The target is a bacterial protein containing a UPF0033 domain, and the sequence used here may represent just one domain of it. Its binding site is largely helical and is approached by a minibinder of 94 residues.

Target sequence: MKESDTLPLLLDITRETCPMTFVRTRLALDGMPDGGLLRVTLHGEEPLKNVTRSAKSLGHTILAIEEESDGNHILTIRKKEEG

Starting binder: SESRRRELLEELIELGDNILEFLKKLVKDGEVSRRERRNARRNLEEFIELAEENPEEFEEIVEEYEDDPEYGEQVIFFKNILSSAESLFRMIDQ

Folding the sequences together gives this model.
């Protein structure tokens, strides 16, 4: 994203399985400042789907989904800003 | 029936929130008390029992609320609890 001067928070959950992928992502998002960036590395389609849907349901923005080898994905999330 | 579905939703939310908070503490602190484990196990057992005893109402709640801006995230978590129940019991019992 062009306007990001803030370093993203990095979260590697490639070694986690559901529901812990959900839990760890939620914990990271809860602790972030509004408008902050979270980069999540996760493994598998199920965690990708669950984390993406959870983030959208909470009102956050999915900025990018990047594919890596062997089923790994990097998901970039911008935390919503409360007015 | 609508009242019953609303009561079920409220109970599932309370149990699910308690389970989520337990799991967040476990991840963050790495240790939880024996009482916290007993409470989490009880919450998980009750959650599963409610969902399994009310399968049509549970499915209706999921369909109605999974895209809801207020409850959608919780309902997504409901599905994760059921699909991961065995793993969750093992985490709680450690």
């Amino acid at each position: 994203m062009k306007e990001s001067d803030t370093l993203p928070l990095l979260l590697d959950i490639t070694r986690e399985t559901c529901p812990m992928t959900f839990v760890r992502t939620r914990l990271a998002l809860d602790g972030m400042p509004d408008g902050g960036l979270l980069r999540v590395t996760l493994h598998g389609e199920e965690p990708l789907k669950n984390v993406t849907r959870s983030a959208k349901s909470l009102g956050h923005t999915i900025l990018a989904i990047e594919e890596e080898s062997d089923g790994n994905h990097i998901l970039t999330i911008r935390k919503k800003e409360e007015g | 029936s609508e009242s019953r579905r609303r009561e079920l939703l409220e109970e599932l939310i309370e149990l699910g929130d308690n389970i989520l908070e337990f799991l967040k503490k476990l991840v963050k602190d790495g240790e939880v008390s024996r009482r916290e484990r007993r409470n989490a196990r009880r919450n998980l057992e009750e959650f599963i029992e409610l969902a399994e005893e009310n399968p049509e109402e549970f499915e209706e709640i999921v369909e109605e609320y999974e895209d809801d801006p207020e409850y959608g995230e919780q309902v997504i978590f409901f599905k994760n609890i059921l699909s991961s129940a065995e793993s969750l019991f093992r985490m709680i019992d450690q």

One stretch of the target site runs from Cys18, in a loop, into a helix bearing the nonpolar Pro19, Met20, Phe22, Val23 and Leu27 alongside Arg24 and Arg26. A second helical stretch presents Glu46, Asn50, Arg53, Ser54, Ser57 and Leu58. The starting binder meets this surface with its helices 1 and 4.

Each round introduces mutations into the template, meaning the best binder so far. All structures and outcomes come from computational prediction, not measurement, and real binding may differ.

In round 1, with Ile76 to Trp and Asn80 to Glu introduced, predicted affinity holds steady. On helix 4, the indole lies against target Arg53 as isoleucine did, and glutamate keeps the hydrogen bond to target Asn50. Binder Asp67 gains a salt bridge to target Arg53, but there is no net advantage and the template stays.

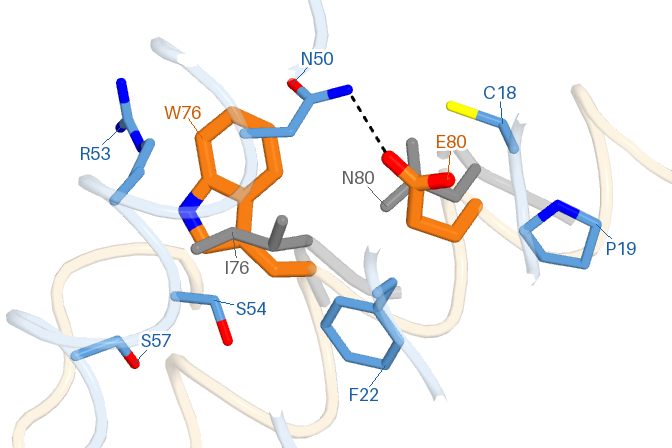
Ile76 to Trp and Asn80 to Glu, with old side chains gray, new ones orange, and target residues, including Asn50 and Arg53, blue. Throughout, dashed lines are the polar contacts of just the one model drawn; the description keeps to bonds found in a majority of the models.

Round 2 brings Val27 to Trp and Asn80 to Tyr, and binding is predicted to be looser than the template's. Val27, on helix 1, had rested against target Met20, Arg24 and Leu27, while Asn80 bonded to target Asn50. The variant cannot be placed reliably on the target. Crowding by either ring is plausible, and both mutations are dropped.

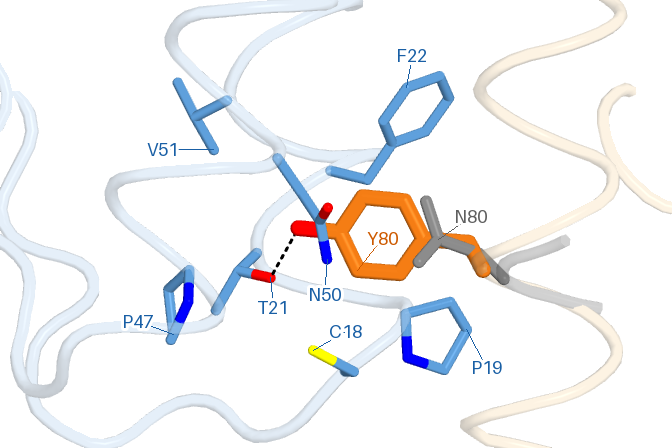
Asn80 to Tyr near target Cys18, Pro19, Phe22 and Asn50.

Consider round 3, Leu20 to Phe with Ile76 to Val, which tends to leave modelled binding alone. Phenylalanine presses on target Phe22, Val23 and Arg26, which leucine only grazed, and valine meets target Ser54 as well as Arg53. The added contact brings no evident reward, and neither mutation is kept.

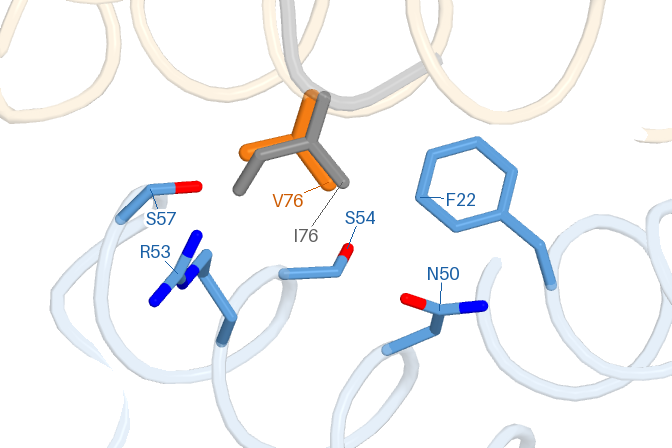
Ile76 to Val beside target Arg53 and Ser54.

In the round 4 variant, Lys24 to Leu with Val27 to Ala, predicted recognition of the target is better. Lysine had touched target Leu27 and formed a salt bridge with Asp30; leucine gives up the bridge and lies across target Val23, Arg26 and Leu27. Alanine draws back until it only skims the target. Elsewhere, binder Lys28 reaches target Leu27, binder Asp67 pairs with target Arg53, and contact with target Pro19 passes from binder Ser84 to Asn80. A nonpolar side chain one turn from a small one may seat helix 1 better, though their shares are not separated here. This variant becomes the template.

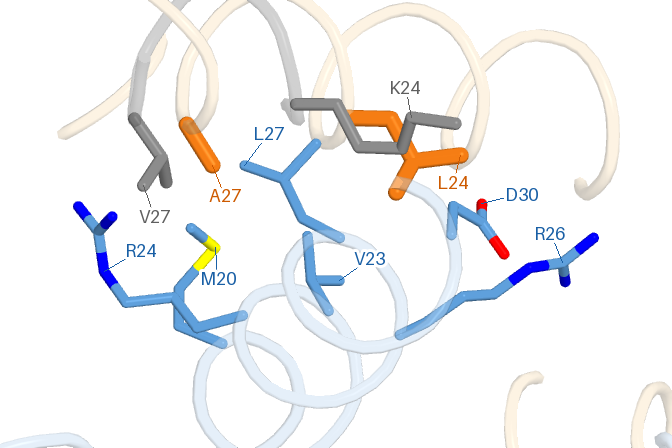
Lys24 to Leu and Val27 to Ala facing target Met20, Val23, Arg24, Arg26, Leu27 and Asp30.

Carrying Leu24 to Trp, the modelled complex of round 5 appears far less stable than the template. The leucine's fit against target Val23, Arg26 and Leu27 gives way to no dependable binding arrangement, which suggests that an indole is too bulky here. Leucine stays.

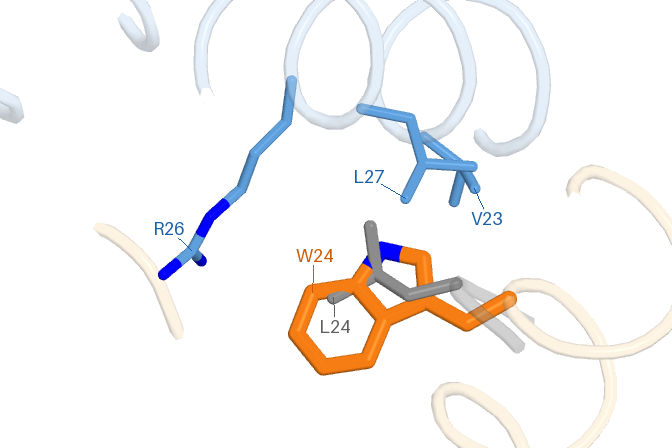
Leu24 to Trp with target Val23, Arg26 and Leu27.

For predicted binding, Ser87 to Glu in round 6 is inconsequential. Both side chains merely brush target Thr17, so the new charge seems to find no partner at this edge of the interface. Serine is retained.

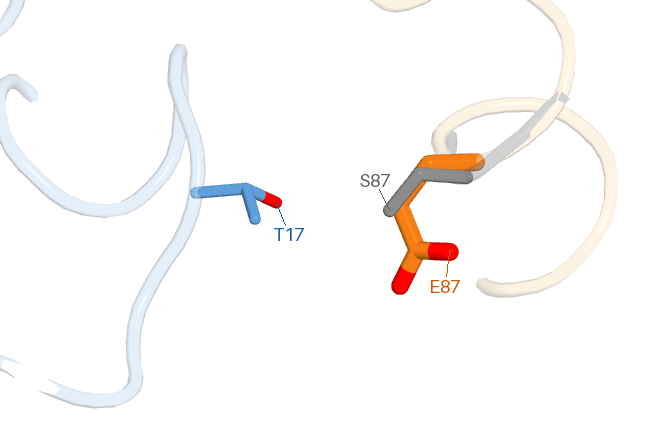
Ser87 to Glu near target Thr17.

With Leu24 to Lys and Leu88 to Arg introduced in round 7, computed affinity falls. Lysine recovers the salt bridge to target Asp30, but forfeits leucine's packing and sets a positive charge near target Arg26. Binder Lys28 also leaves target Leu27. Arg88 still lies on target Pro19, a nonpolar ring with little to offer a charged group. Either mutation could be responsible, and neither is adopted.

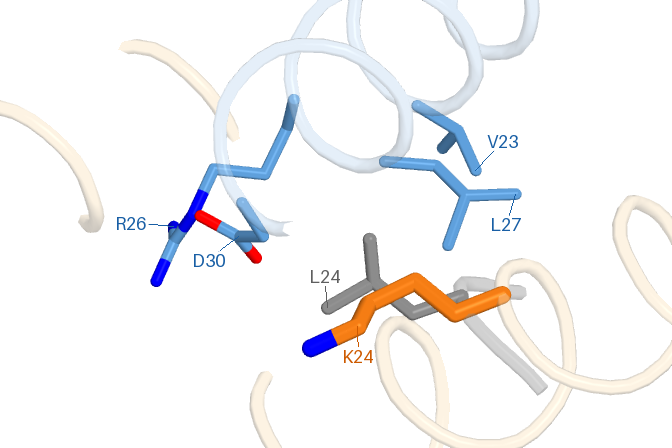
Leu24 to Lys among target Val23, Arg26, Leu27 and Asp30.

Round 8 pairs Asp67 to Phe with Asn80 to Ile, and binding is predicted to be far tighter. In a binder loop, Phe67 replaces a salt bridge to target Arg53 with packing against the same residue, a common arrangement for aromatic rings and arginine. Ile80 keeps asparagine's contact with target Cys18 and Pro19, adds Phe22, and rests against Asn50 in place of hydrogen bonding to it. Binder Glu66 and Met91 gain contact with target Arg53 and Pro19, respectively, while binder Ser84 loses its hydrogen bond to the backbone of target Cys18. Burying nonpolar surface seems to outweigh the lost polar interactions. The credit belongs to the pair, and both enter the template.

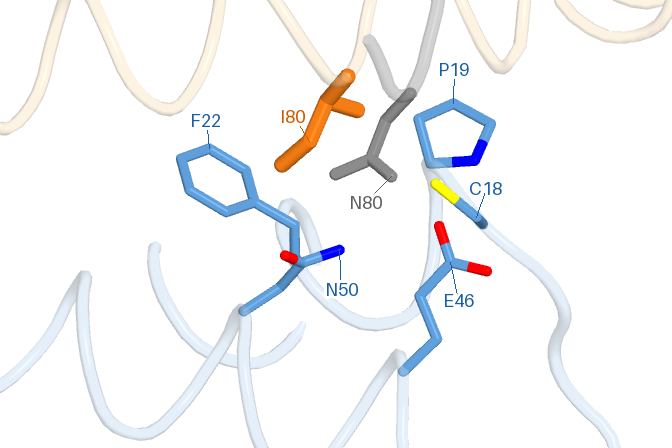
Asn80 to Ile with target Cys18, Pro19, Phe22 and Asn50.

Consider Ala27 to Ile in round 9, which tends to worsen predicted binding. In the template, Ala27 has a backbone hydrogen bond with target Arg24. Isoleucine replaces this with side-chain contact on target Met20, Val23, Arg24 and Leu27. The larger residue may hold the helices apart even as it touches more of the target. Alanine stays.

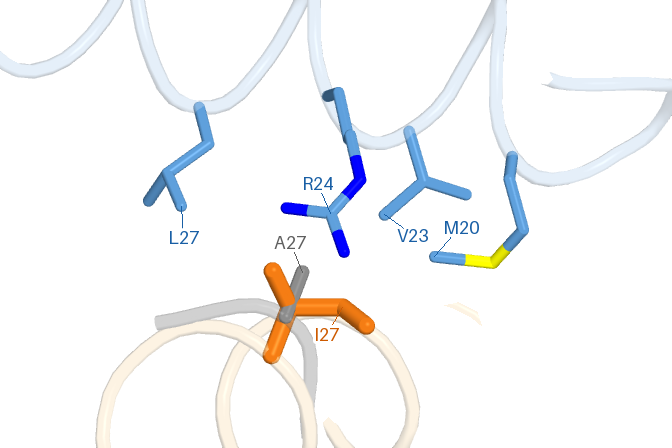
Ala27 to Ile opposite target Met20, Val23, Arg24 and Leu27.

In the round 10 variant, Leu24 to Trp with Leu88 to Val, computed recognition is far poorer. Tryptophan meets the same target Val23, Arg26 and Leu27 as leucine, and valine remains on target Pro19, so the contacts explain little. Round 5 casts suspicion on the tryptophan without clearing the valine. Both are discarded.

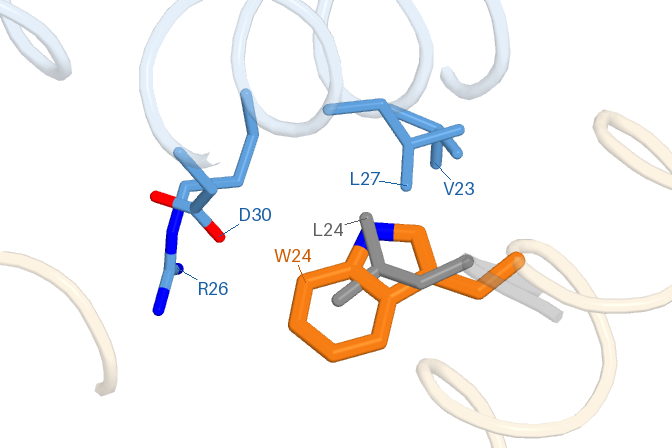
Leu24 to Trp beside target Val23, Arg26, Leu27 and Asp30.

Carrying Asn54 to Phe, the predicted complex of round 11 appears as stable as the template. This binder loop position makes no persistent contact with the target in either form, and the mutation is not kept.

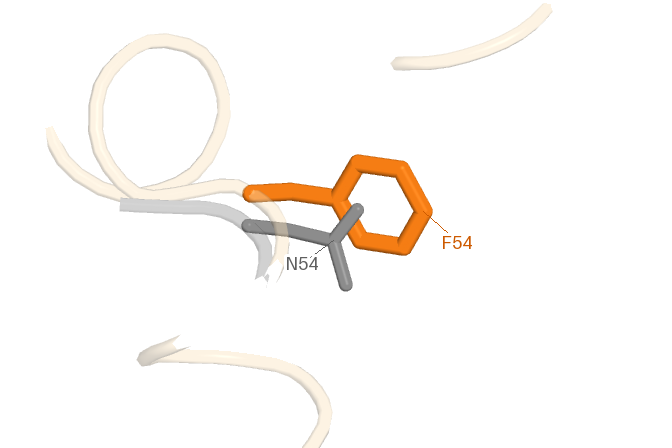
Binder Asn54 to Phe, with no target residue near enough to be drawn.

For modelled binding, Phe77 to Val with Met91 to Ala in round 12 makes little difference. Valine still reaches target Phe22, whereas alanine abandons methionine's contact with target Pro19 and Met20. Binder Leu20 gains contact with target Phe22 as binder Glu73 loses it. The two large side chains look dispensable when trimmed together, though the template retains them.

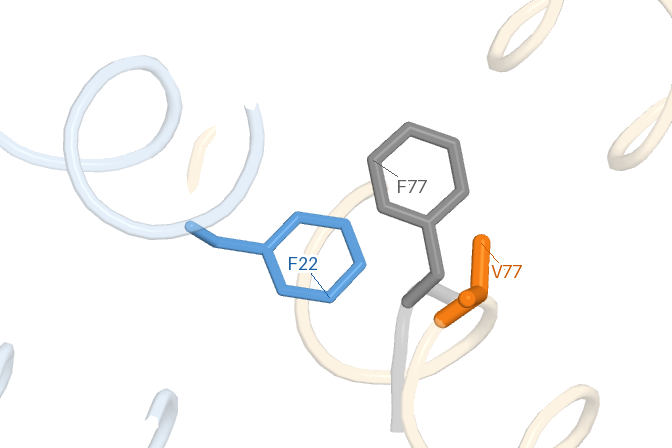
Phe77 to Val next to target Phe22.

With Leu20 to Lys and Met91 to Phe introduced in round 13, predicted affinity falls steeply. Lysine lies on target Phe22 with its charge close to Arg26, and phenylalanine keeps target Met20 but loses Pro19. Binder Phe67 also parts from target Arg53, and binder Glu73 from target Ser54. Charge repulsion is a reasonable suspect, but its effect is not isolated. The template stands.

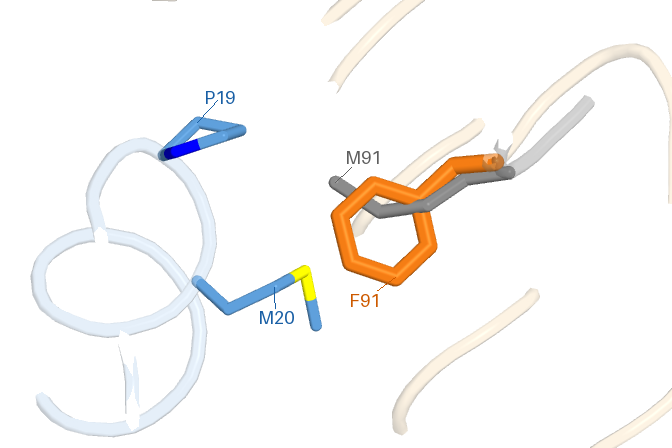
Met91 to Phe beside target Pro19 and Met20.

Round 14 brings Ser87 to Phe, probably indistinguishable from the template in computed binding. The ring settles on target Pro19, which serine hardly reached, but binder Met91 loses that proline and binder Glu66 loses target Arg53. Gains and losses may cancel, and serine remains.

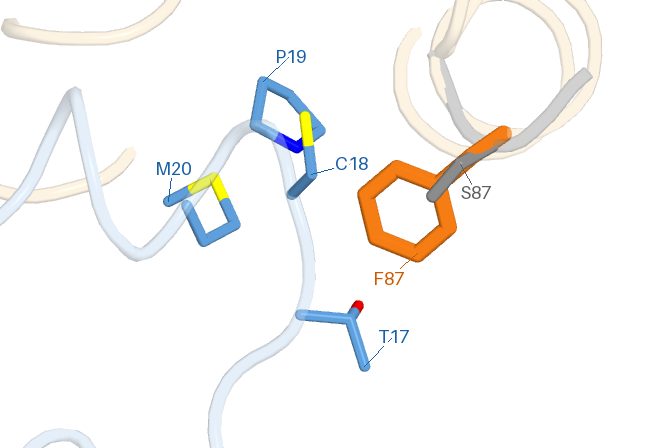
Ser87 to Phe near target Thr17, Cys18, Pro19 and Met20.

Consider Ile76 to Met in round 15, which tends to leave predicted binding unchanged. Methionine extends beyond target Arg53 to Phe22 and Ser54, while binder Phe67 loses its hold on that arginine. As in rounds 1 and 3, position 76 looks tolerant, and isoleucine is kept.

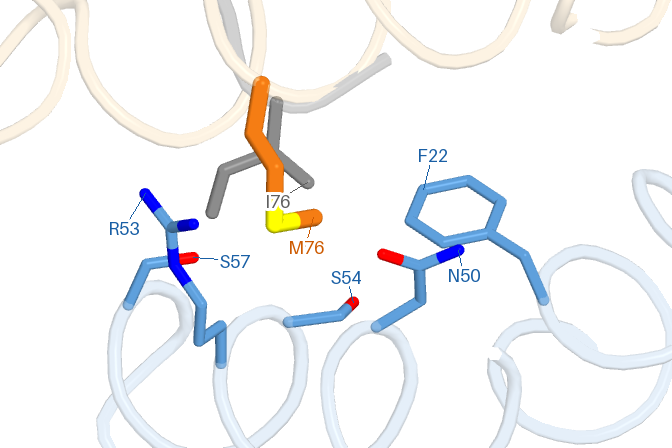
Ile76 to Met with target Phe22, Arg53 and Ser54.

In the round 16 variant, Ala27 to Tyr with Ser84 to Arg, recognition is expected to be far poorer. Tyrosine covers target Met20, Arg24 and Leu27 and hydrogen bonds to Arg24. Arginine, where serine made only glancing contact, lies against target Cys18 and forms a salt bridge with Glu46. These attractive contacts do not explain the loss, although bulk at position 27 would fit round 9. Neither mutation goes forward.

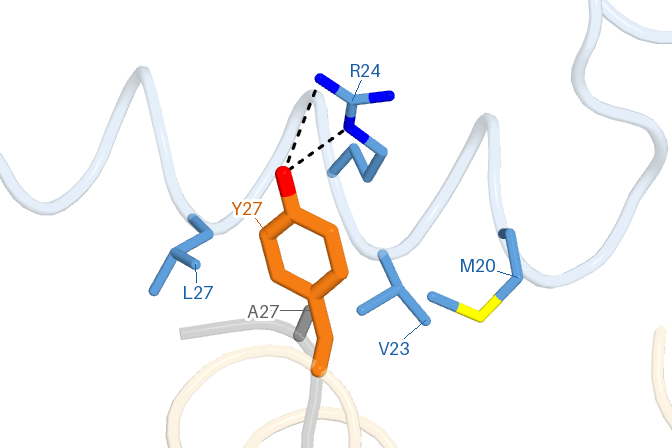
Ala27 to Tyr facing target Met20, Val23, Arg24 and Leu27.

For predicted binding, Leu88 to Ile in round 17 is beneficial. Both isomers rest on target Pro19, while binder Glu66 stops packing against target Arg53 and binder Glu73 loses a hydrogen bond to target Ser54. The contacts leave the gain unexplained; perhaps branching nearer the backbone fits the proline ring better. Ile88 joins the template.

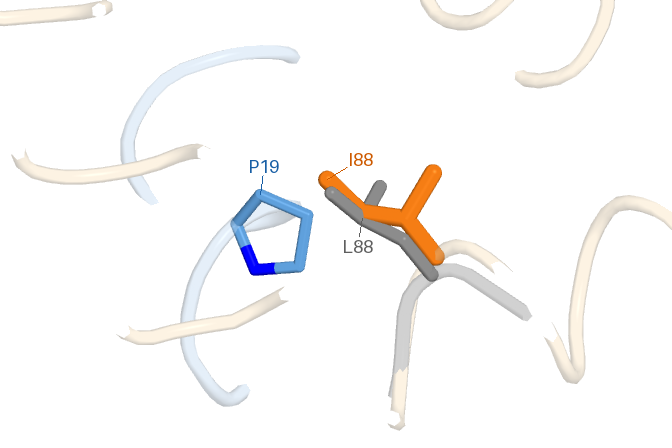
Leu88 to Ile beside target Pro19.

With Glu73 to Asn and Ser84 to Ile introduced in round 18, modelled affinity falls. Glutamate had formed a salt bridge with target Arg26 and a backbone hydrogen bond with Ser57 while lying against Phe22, Ser54 and Leu58. The shorter, neutral asparagine hydrogen bonds to target Arg26, Ser54 and Ser57, but loses the charge pairing and the Phe22 contact. Ile84 meets target Cys18 and Pro19 just as serine does in this template. Position 73 thus seems the likelier cause, and both mutations are set aside.

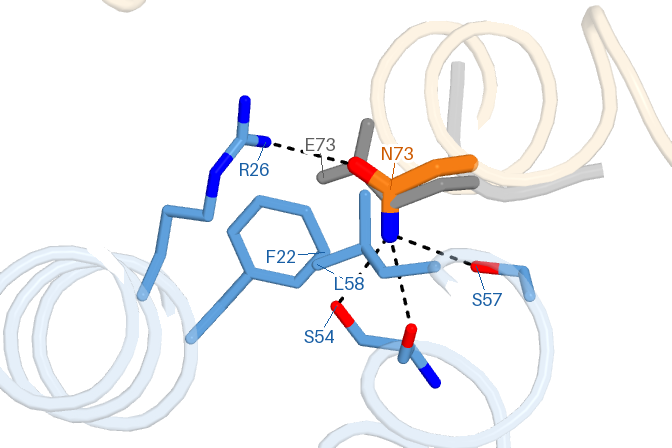
Glu73 to Asn among target Phe22, Arg26, Ser54, Ser57 and Leu58.

Round 19 combines Leu20 to Val with Glu73 to Gln, and the prediction is for looser binding. Valine, like leucine, scarcely reaches the target. Glutamine matches glutamate in length and stays with target Ser57 and Leu58, yet loses the Arg26 salt bridge and the contact with Phe22 and Ser54. Binder Leu24 also slips off target Val23. The result again suggests a role for the negative charge without isolating it, and the template is unchanged.

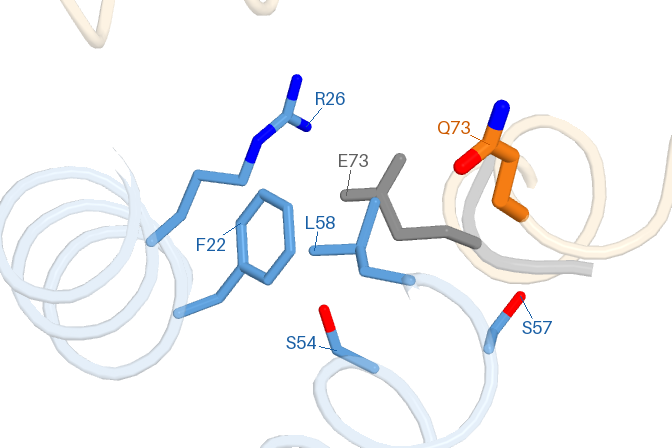
Glu73 to Gln with target Phe22, Arg26, Ser54, Ser57 and Leu58.

The best design of the series is the round 17 template, predicted to bind far better than the start and modelled with a confident interface. It carries Lys24 to Leu, Val27 to Ala, Asp67 to Phe, Asn80 to Ile and Leu88 to Ile.

Final binder: SESRRRELLEELIELGDNILEFLLKLAKDGEVSRRERRNARRNLEEFIELAEENPEEFEEIVEEYEFDPEYGEQVIFFKIILSSAESIFRMIDQ

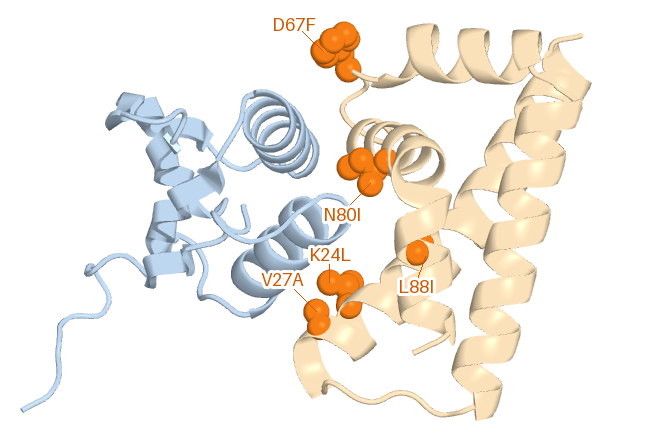
The whole final complex, with the target pale blue, the binder pale orange, and side chains that differ from the start as orange spheres.

Against this target, the predictions favor nonpolar side chains of closely matched size. On binder helix 1, that means leucine at 24, lying across target Val23, Arg26 and Leu27, and a residue as small as alanine at 27. On helix 4, it means isoleucine at 88 against target Pro19 and isoleucine at 80 against target Pro19, Phe22 and Asn50, the latter favored together with a loop phenylalanine at 67 on target Arg53. The charge that appears most worth keeping is binder Glu73, paired with target Arg26.

The predictions disfavor tryptophan at binder position 24 and added bulk at 27. On the evidence of paired mutations, they also disfavor a neutral amide at 73 and lysine at 20 or 24, close to target Arg26. Binder positions 54, 76 and 87 accept the substitutions tried without benefit, and 77 and 91 can be trimmed together. At this site, fit and charge complementarity appear to matter more than the sheer extent of contact.